# Mutating a nanobody against a Sel1 repeat protein

The target is a Sel1 repeat family protein from Parvularcula.

Target sequence, possibly one domain of the protein: MSIETRIEEILSAERVPSADEMYRMGIEASTGVEGGGVDLVAAHKWFNLAALQGNEEAMFYRRQITEEMDSRQVAAAQRDAREWLRKHRPAVTPAA

Starting nanobody, numbered sequentially along the chain: EVQLVESGGGLVQAGGSLRLSCVASGIDIEDSMHAWYRQPPGNERDWVATIDDDLAAYADSVKGRFTVSRDNAKNTLYLQMNSLEPEDTATYYCWDVDSDIWGQGTLVTVSS

Predicted complex (target, then binder):
């Protein structure tokens, strides 16, 4: 996600990342950006949100990085994903 | 052993409804993310819907017409399909995302 894209999201206030954008955010967190570190909790959060919306690569990587995480890290990532959904109201609905 | 078995497919006229079932054994469905996929004849498999705990999401092409649900007591996933169109003709598969186990598929044919 570019700086220009992030600025547009702030100005919009209503724009929610697409599943593909969420997947890319997960990749960035799982590999670390230049000058930053790997954050598997953040990566799992973004992959979980993308996977829920049908991003198949996120479904795969969510499974893969879970093997490198302990149960507390996975629980934190799941909690963060639910909190994100509560705040942003994406195209995810309660199960019937 | 883990198994998923789809049923409920068949022939239906456009505008009609069907409910597909996916019965799981060897796992508890409430502990995993599940998805429905479909493969139209001669085409690649397409995502239809995902369910995880109390959350669901849908492909744009089925939004408002299809509803995914589950009954944890029966260890069964459902896909309610309303307002069916000929373009919905496909073999429908359920998938346990976390264990990477697929069902055998159930054929849905929608005639015009």
């Amino acid at each position: 996600m570019s700086i220009e894209t992030r600025i547009e999201e702030i100005l919009s206030a209503e724009r929610v990342p697409s599943a593909d954008e969420m997947y890319r955010m997960g990749i960035e967190a799982s590999t670390g950006v230049e000058g930053g570190g790997v954050d598997l909790v953040a990566a799992h959060k973004w992959f979980n949100l993308a996977a829920l919306q049908g991003n198949e690569e996120a479904m795969f990587y969510r499974r893969q990085i879970t093997e490198e995480m302990d149960s507390r890290q996975v629980a934190a990532a799941q909690r963060d994903a639910r909190e994100w959904l509560r705040k942003h109201r994406p195209a995810v609905t309660p199960a019937a | 052993e883990v198994q998923l078995v789809e049923s409920g497919g068949g022939l239906v006229q456009a505008g009609g409804s069907l409910r597909l079932s996916c019965v799981a054994s060897g796992i508890d469905i409430e502990d995993s993310m599940h998805a429905w996929y479909r493969q139209p004849p001669g085409n690649e498999r397409d995502w239809v819907a995902t369910i995880d705990d109390d959350l669901a999401a849908y492909a744009d092409s089925v939004k408002g017409r299809f509803t995914v649900s589950r009954d944890n007591a029966k260890n069964t996933l459902y896909l309610q399909m309303n307002s069916l169109e000929p373009e919905d003709t496909a073999t429908y598969y359920c998938w346990d995302v976390d264990s990477d186990i697929w069902g055998q598929g159930t054929l849905v044919t929608v005639s015009s």

All structures and outcomes here are computed rather than measured, so real binding may differ.

## Trial 1: M33Y+T50F+W95D

Binder Met33, in CDR1, rests against target Ala51, Leu52 and Arg62. Thr50, in CDR2, touches target Leu52 and hydrogen-bonds to its backbone, while Trp95, in CDR3, lies against target Met59.

The calculations indicate that M33Y+T50F+W95D strongly disfavors complex formation, so the starting design remains the incumbent, the best so far. The variant has no reliable placement on the target. Phenylalanine lacks threonine's hydroxyl and aspartate is a poor partner for methionine, but no single mutation can be blamed.

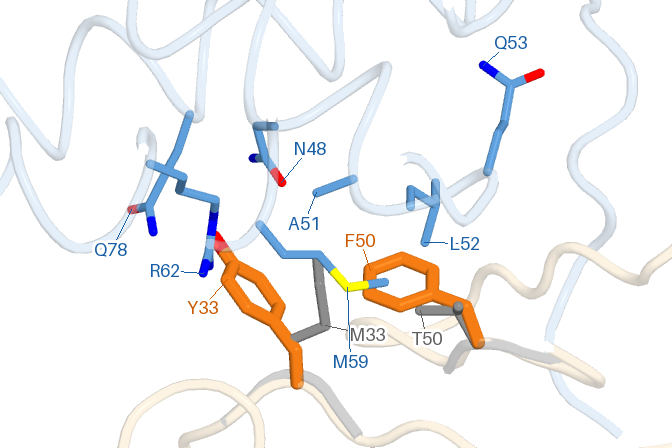
M33Y+T50F is overlaid on the earlier pose near target Ala51, Leu52 and Arg62, with old side chains gray, new ones orange and target residues blue. Each close-up shows one of several predicted models, with close polar atoms joined by dashes; a bond that most other predictions lack is treated as absent in the text.

## Trial 2: I51F

Binder Ile51, in CDR2, touches Ala95 at the target's C-terminal end.

I51F lowers this binder's predicted affinity. The model cannot settle on a bound arrangement. Both side chains are hydrophobic, so the ring's shape may be the difficulty, either against the target or within the nanobody.

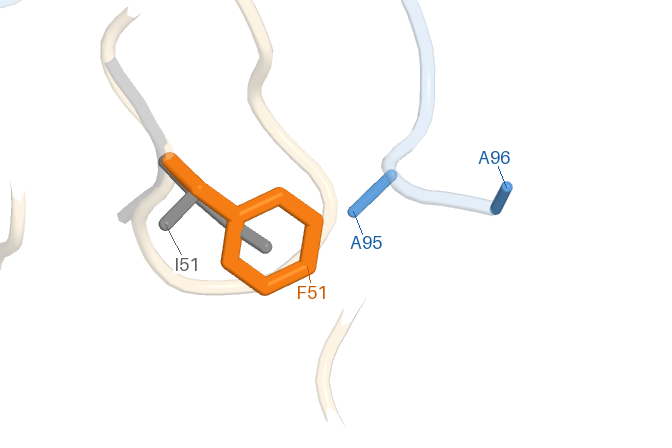
I51F is overlaid on the earlier pose beside target Ala95 and Ala96.

## Trial 3: V97K

Binder Val97, in CDR3, sits against target Met59, and its backbone hydrogen-bonds to target Arg63.

V97K appears to impair modelled binding severely. Its new contacts are uncertain, but lysine would replace a compact hydrophobic group with a positive charge near target Arg62 and Arg63, which probably repel it.

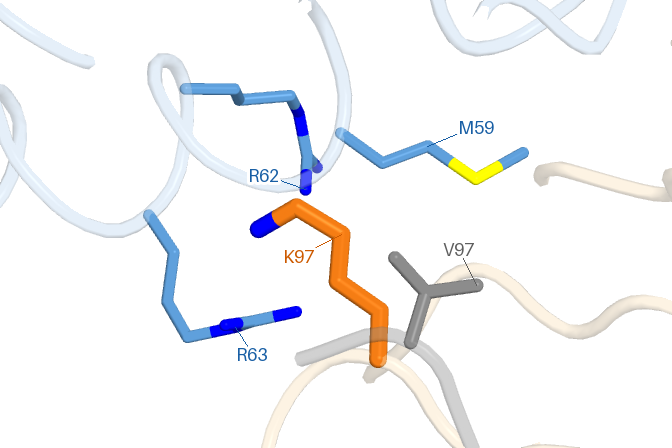
V97K is overlaid on the earlier pose near target Met59, Arg62 and Arg63.

## Trial 4: M33L+A56T

Binder Met33 contacts target Ala51, Leu52 and Arg62. Ala56, in CDR2, touches target Ala95 and shares a backbone-to-backbone hydrogen bond with target Thr93.

Relative to the incumbent, M33L+A56T makes the predicted interaction weaker. Both mutations add branching, but without a trustworthy complex the contacts offer no explanation.

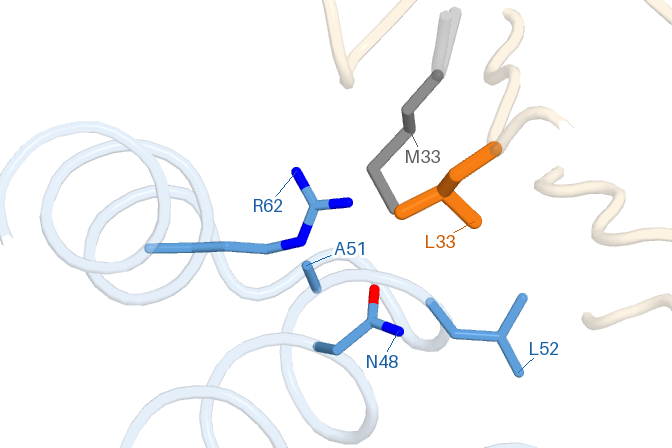
M33L is shown with target Asn48, Ala51, Leu52 and Arg62.

## Trial 5: A57W+W95V+D98Y

Binder Ala57, in CDR2, touches target Leu52. In CDR3, Trp95 contacts target Met59, and Asp98 forms a salt bridge with target Arg62.

Variant A57W+W95V+D98Y gives a predicted affinity loss, and its position on the target is unresolved. Valine offers less surface than tryptophan, tyrosine cannot keep the salt bridge, and a large ring at 57 may crowd the interface. Any of these could contribute.

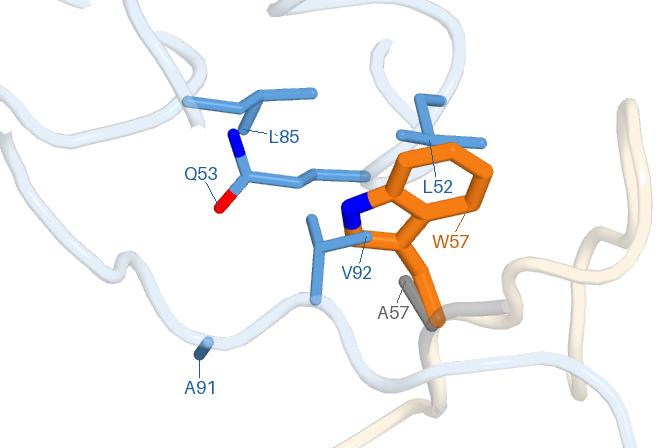
A57W is overlaid on the earlier pose near target Leu52, Gln53 and Leu85.

## Trial 6: D31G

Binder Asp31, in CDR1, makes no consistent contact with the target.

With D31G made, recognition of the target is expected to improve, and this variant becomes the incumbent. Gly31 has no regular partner either, so direct contacts do not explain the gain. Removing a charge or freeing the backbone may help the loop indirectly.

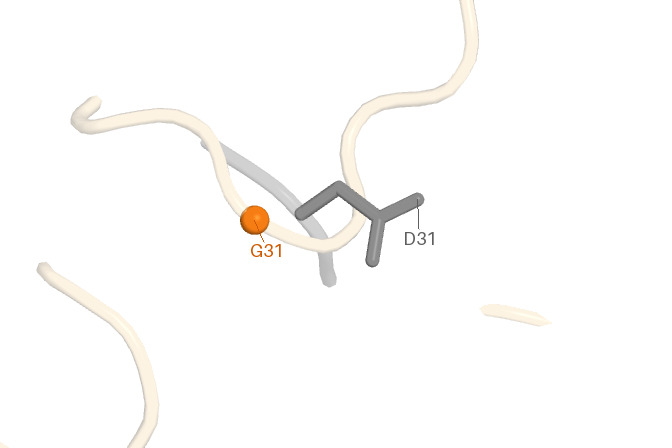
D31G is shown with no target residue close enough to draw.

## Trial 7: I51L+D100E

In the new incumbent, binder Ile51 no longer touches the target consistently. Asp100, in CDR3, lies against target Arg63.

The calculations indicate that I51L+D100E greatly disfavors complex formation. No dependable structure emerges to show why. Moving a branch and lengthening an acid by one carbon look conservative, yet similar chemistry does not guarantee a similar fit.

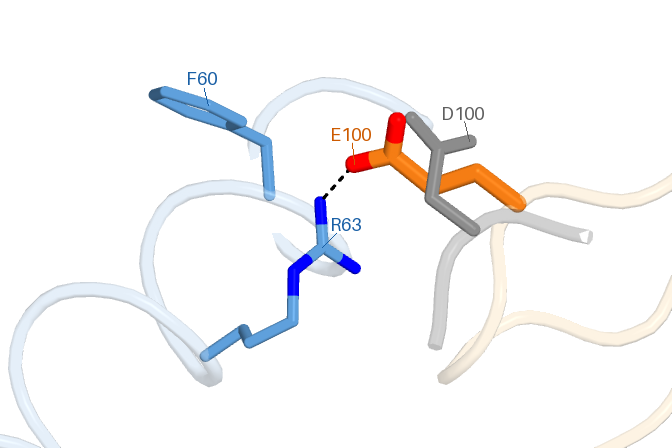
D100E is shown beside target Phe60 and Arg63.

## Trial 8: M33V+D53R

Binder Met33 now touches target Ala51 and Arg62. Asp53, in CDR2, forms a salt bridge with target Arg82.

M33V+D53R sharply lowers this binder's computed affinity, leaving the binding geometry uncertain. Two arginines facing each other could turn attraction into repulsion, and valine may fall short of methionine's partners. The trial cannot separate these possibilities.

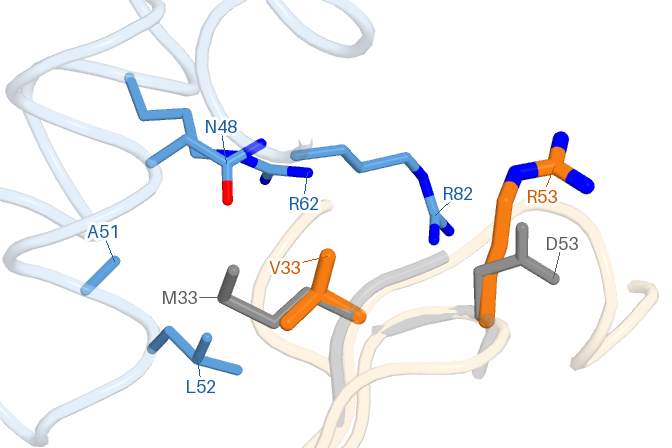
M33V+D53R is overlaid on the earlier pose near target Ala51, Arg62 and Arg82.

## Trial 9: M33L+Y58L

Binder Met33 contacts target Ala51 and Arg62, whereas Tyr58, in CDR2, has no regular target partner.

M33L+Y58L appears to impair predicted binding substantially. The model yields no reliable contacts. Tyr58 might support the nanobody's own structure, but neither mutation is tested alone.

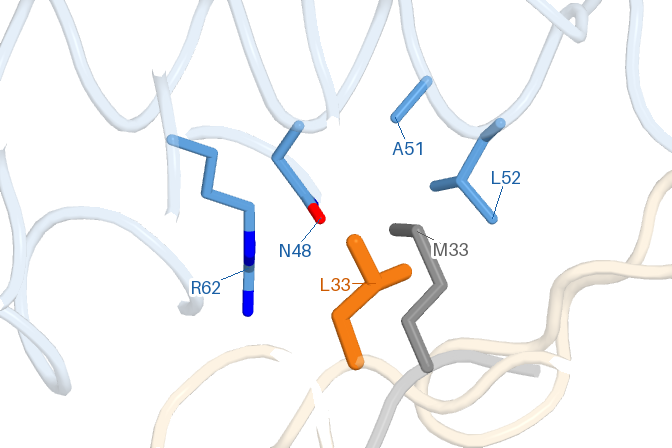
M33L is shown among target Asn48, Ala51, Leu52 and Arg62.

## Trial 10: A56T+A57G

Binder Ala56 now only grazes target Val92 and Pro94, while its neighbor Ala57 rests against target Leu52.

Relative to the incumbent, A56T+A57G makes the predicted interaction stronger, and both mutations carry forward. Thr56 lightly brushes target Leu52 and Arg89, and Gly57 just reaches that same leucine. The nanobody also shifts: its framework Trp47 gains contact with target Leu52, its Thr50 hydrogen bond moves from the backbone of target Leu52 to that of Ala51, and its Ser69 leaves target Ala96. The benefit probably comes from this reseating, since the new residues touch so little.

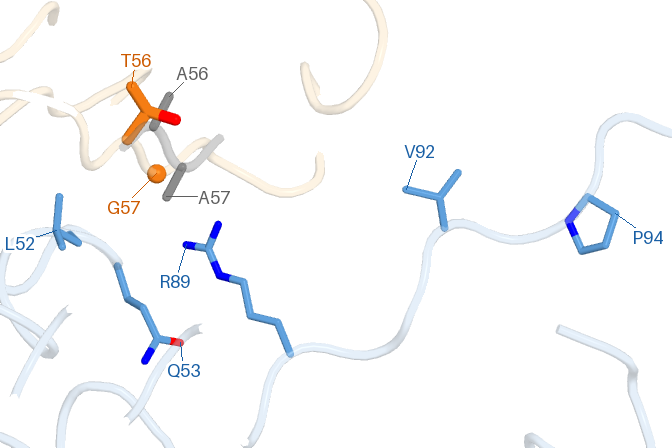
A56T+A57G is shown with target Leu52, Arg89, Val92 and Pro94.

## Trial 11: L55T

Binder Leu55, in CDR2, nestles among target Leu52, Arg82 and Leu85, all in helices.

Variant L55T gives a large predicted affinity loss. The nanobody moves, Thr55 touches target Arg86 instead, and binder Asp52 loses its hydrogen bond to target Asn48. Threonine is probably too short and polar for a patch lined by two leucines.

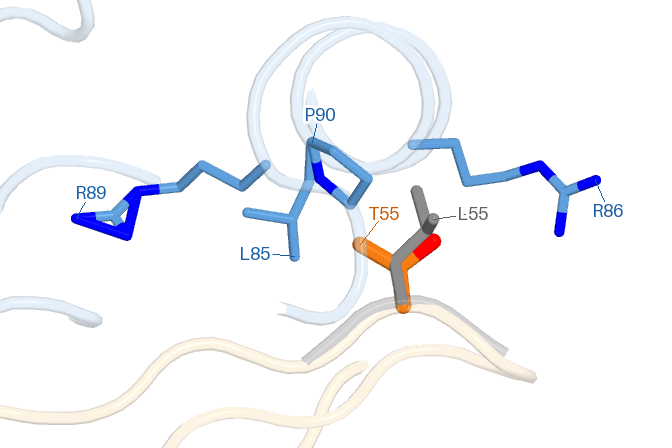
L55T is shown near target Leu85, Arg86 and Arg89, with the old binder overlaid on the new pose.

## Trial 12: D53F+L55I+D100P

Binder Asp53 pairs its charge with target Arg82. Binder Leu55 contacts target Leu52, Arg82 and Leu85, and binder Asp100 touches target Arg63.

With D53F+L55I+D100P made, recognition is expected to deteriorate. Ile55 and Pro100 keep their predecessors' partners, but Phe53 trades the salt bridge for contact with target Gln78. Binder Thr50 also loses its hydrogen bond to target Ala51. These lost polar interactions are plausible causes, though no mutation is isolated.

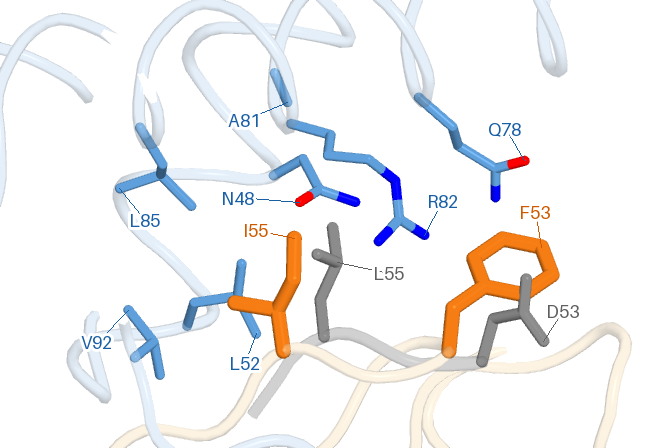
D53F+L55I is shown with target Leu52, Gln78, Arg82 and Leu85.

## Trial 13: M33S

In this incumbent, binder Met33 reaches target Asn48, Ala51 and Arg62.

The calculations indicate that M33S strongly disfavors complex formation. The variant cannot be placed with confidence, but here the loss belongs to position 33 alone. Small, polar serine probably leaves empty a space that needs hydrophobic bulk.

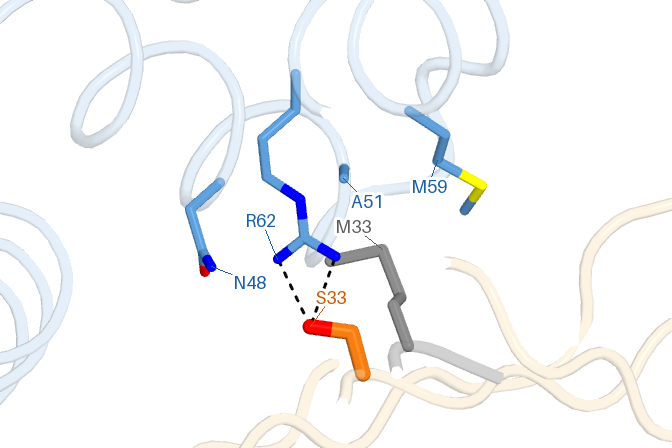
M33S is shown with target Asn48, Ala51, Met59 and Arg62.

## Trial 14: M33L+D52L

Binder Met33 touches target Asn48, Ala51 and Arg62, and binder Asp52, in CDR2, hydrogen-bonds to the same Asn48.

M33L+D52L raises this binder's predicted affinity, making the variant the incumbent. Binder Leu33 lies against target Met59 and Arg62, and binder Leu52 against target Asn48 and Gln78. Added nonpolar contact may outweigh the lost hydrogen bond. M33L also features in the losses of trials 4 and 9, so its own effect remains entangled with its companion mutations and the surrounding design.

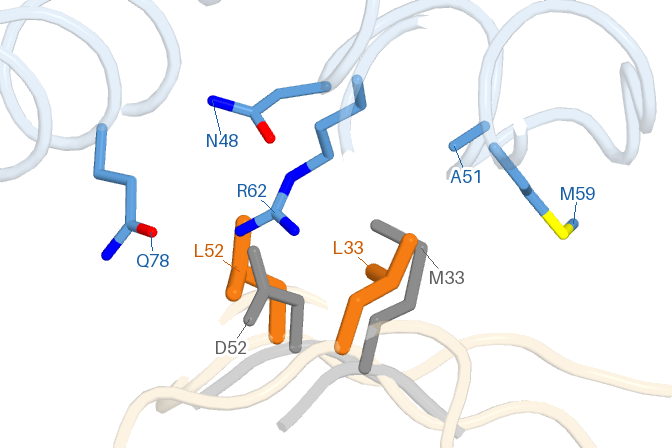
M33L+D52L is shown with target Asn48, Met59, Arg62 and Gln78.

## Trial 15: D28T+S32D+L55M

Binder Asp28 and Ser32, in CDR1, lack consistent target contacts. Binder Leu55 sits among target Leu52, Arg82 and Leu85.

D28T+S32D+L55M appears to improve modelled binding, and all three mutations are kept. Thr28 and Asp32 still have no regular partners, while Met55 retains leucine's contacts and adds target Ala81. Elsewhere, binder Arg45 gains a salt bridge with target Glu56, and binder Asp54 settles against target Arg82. Flexible methionine may fill the patch better, although the CDR1 mutations could contribute indirectly.

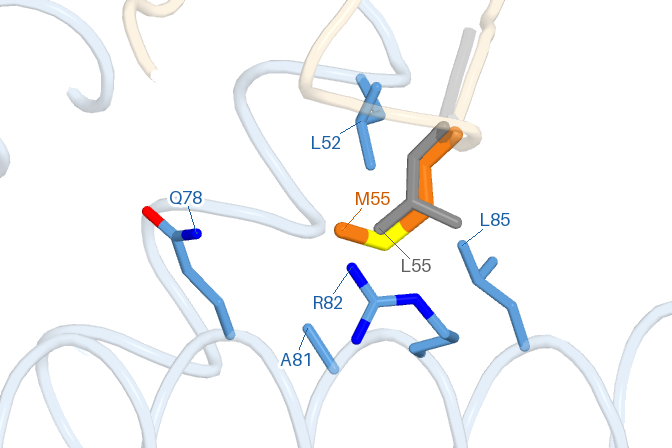
L55M is shown with target Leu52, Ala81, Arg82 and Leu85.

## Trial 16: V97W+D98R

Binder Val97 touches target Met59 and hydrogen-bonds through its backbone to target Arg63. Binder Asp98 forms a salt bridge with target Arg62.

Relative to the incumbent, V97W+D98R makes the predicted interaction much weaker. Trp97 keeps the backbone bond but leaves target Met59 for Arg62 and Arg63, while Arg98 loses the salt bridge and only skims target Arg63. Binder Arg45 loses its salt bridge to target Glu56, binder Trp95 its contact with that glutamate, and binder Asp53 its hydrogen bond to target Gln78. Extra bulk and like charges together may unsettle the wider interface.

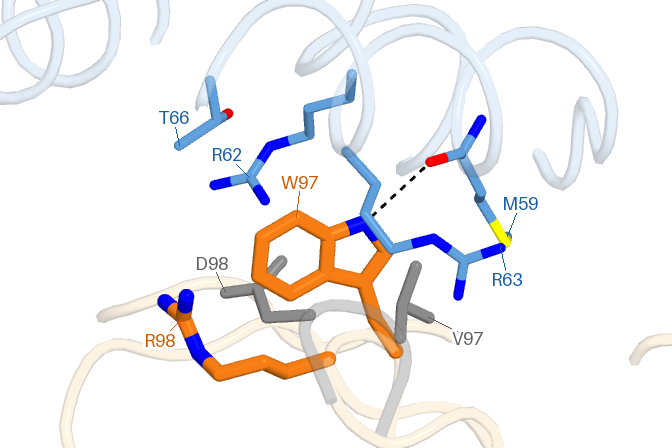
V97W+D98R is shown with target Met59, Arg62, Arg63 and Thr66.

## The final design

The best design comes from trial 15 and carries D28T+D31G+S32D+M33L+D52L+L55M+A56T+A57G. It is predicted to bind far better than the start, and its interface is modelled with confidence.

Final sequence: EVQLVESGGGLVQAGGSLRLSCVASGITIEGDLHAWYRQPPGNERDWVATILDDMTGYADSVKGRFTVSRDNAKNTLYLQMNSLEPEDTATYYCWDVDSDIWGQGTLVTVSS

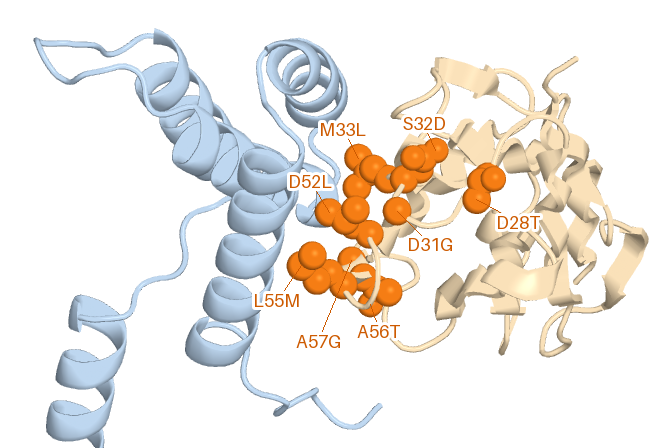
The whole final complex shows the target in pale blue and the binder in pale orange, with side chains that differ from the start as orange spheres.

## What this target wants from a binder

The predictions favor hydrophobic side chains on two patches. Around target Leu52, Ala81 and Leu85, binder position 55 suits methionine or leucine. Binder Trp47 and Thr50 also cover target Leu52, with the threonine hydrogen-bonding to the backbone of target Ala51. The other patch centers on target Met59, met by binder Leu33, Ala35, Trp95 and a compact Val97. Leucine at binder position 52 is favored together with Leu33, as is Thr56 together with Gly57.

The predictions also favor complementary charges. Binder Asp53 and Asp54 pair with target Arg82, binder Asp98 pairs with target Arg62, and binder Asp100 lies against target Arg63. From the nanobody framework, Arg45 and Tyr37 meet target Glu56 with a salt bridge and a hydrogen bond.

The clearest things to avoid, each a large predicted loss on its own, are small polar residues at binder positions 33 and 55 and lysine at 97. Phenylalanine at 51 is also disfavored. Replacing the acids at 53 or 98 with arginine or an aromatic residue looks unfavorable too, although that evidence comes only from combined mutations.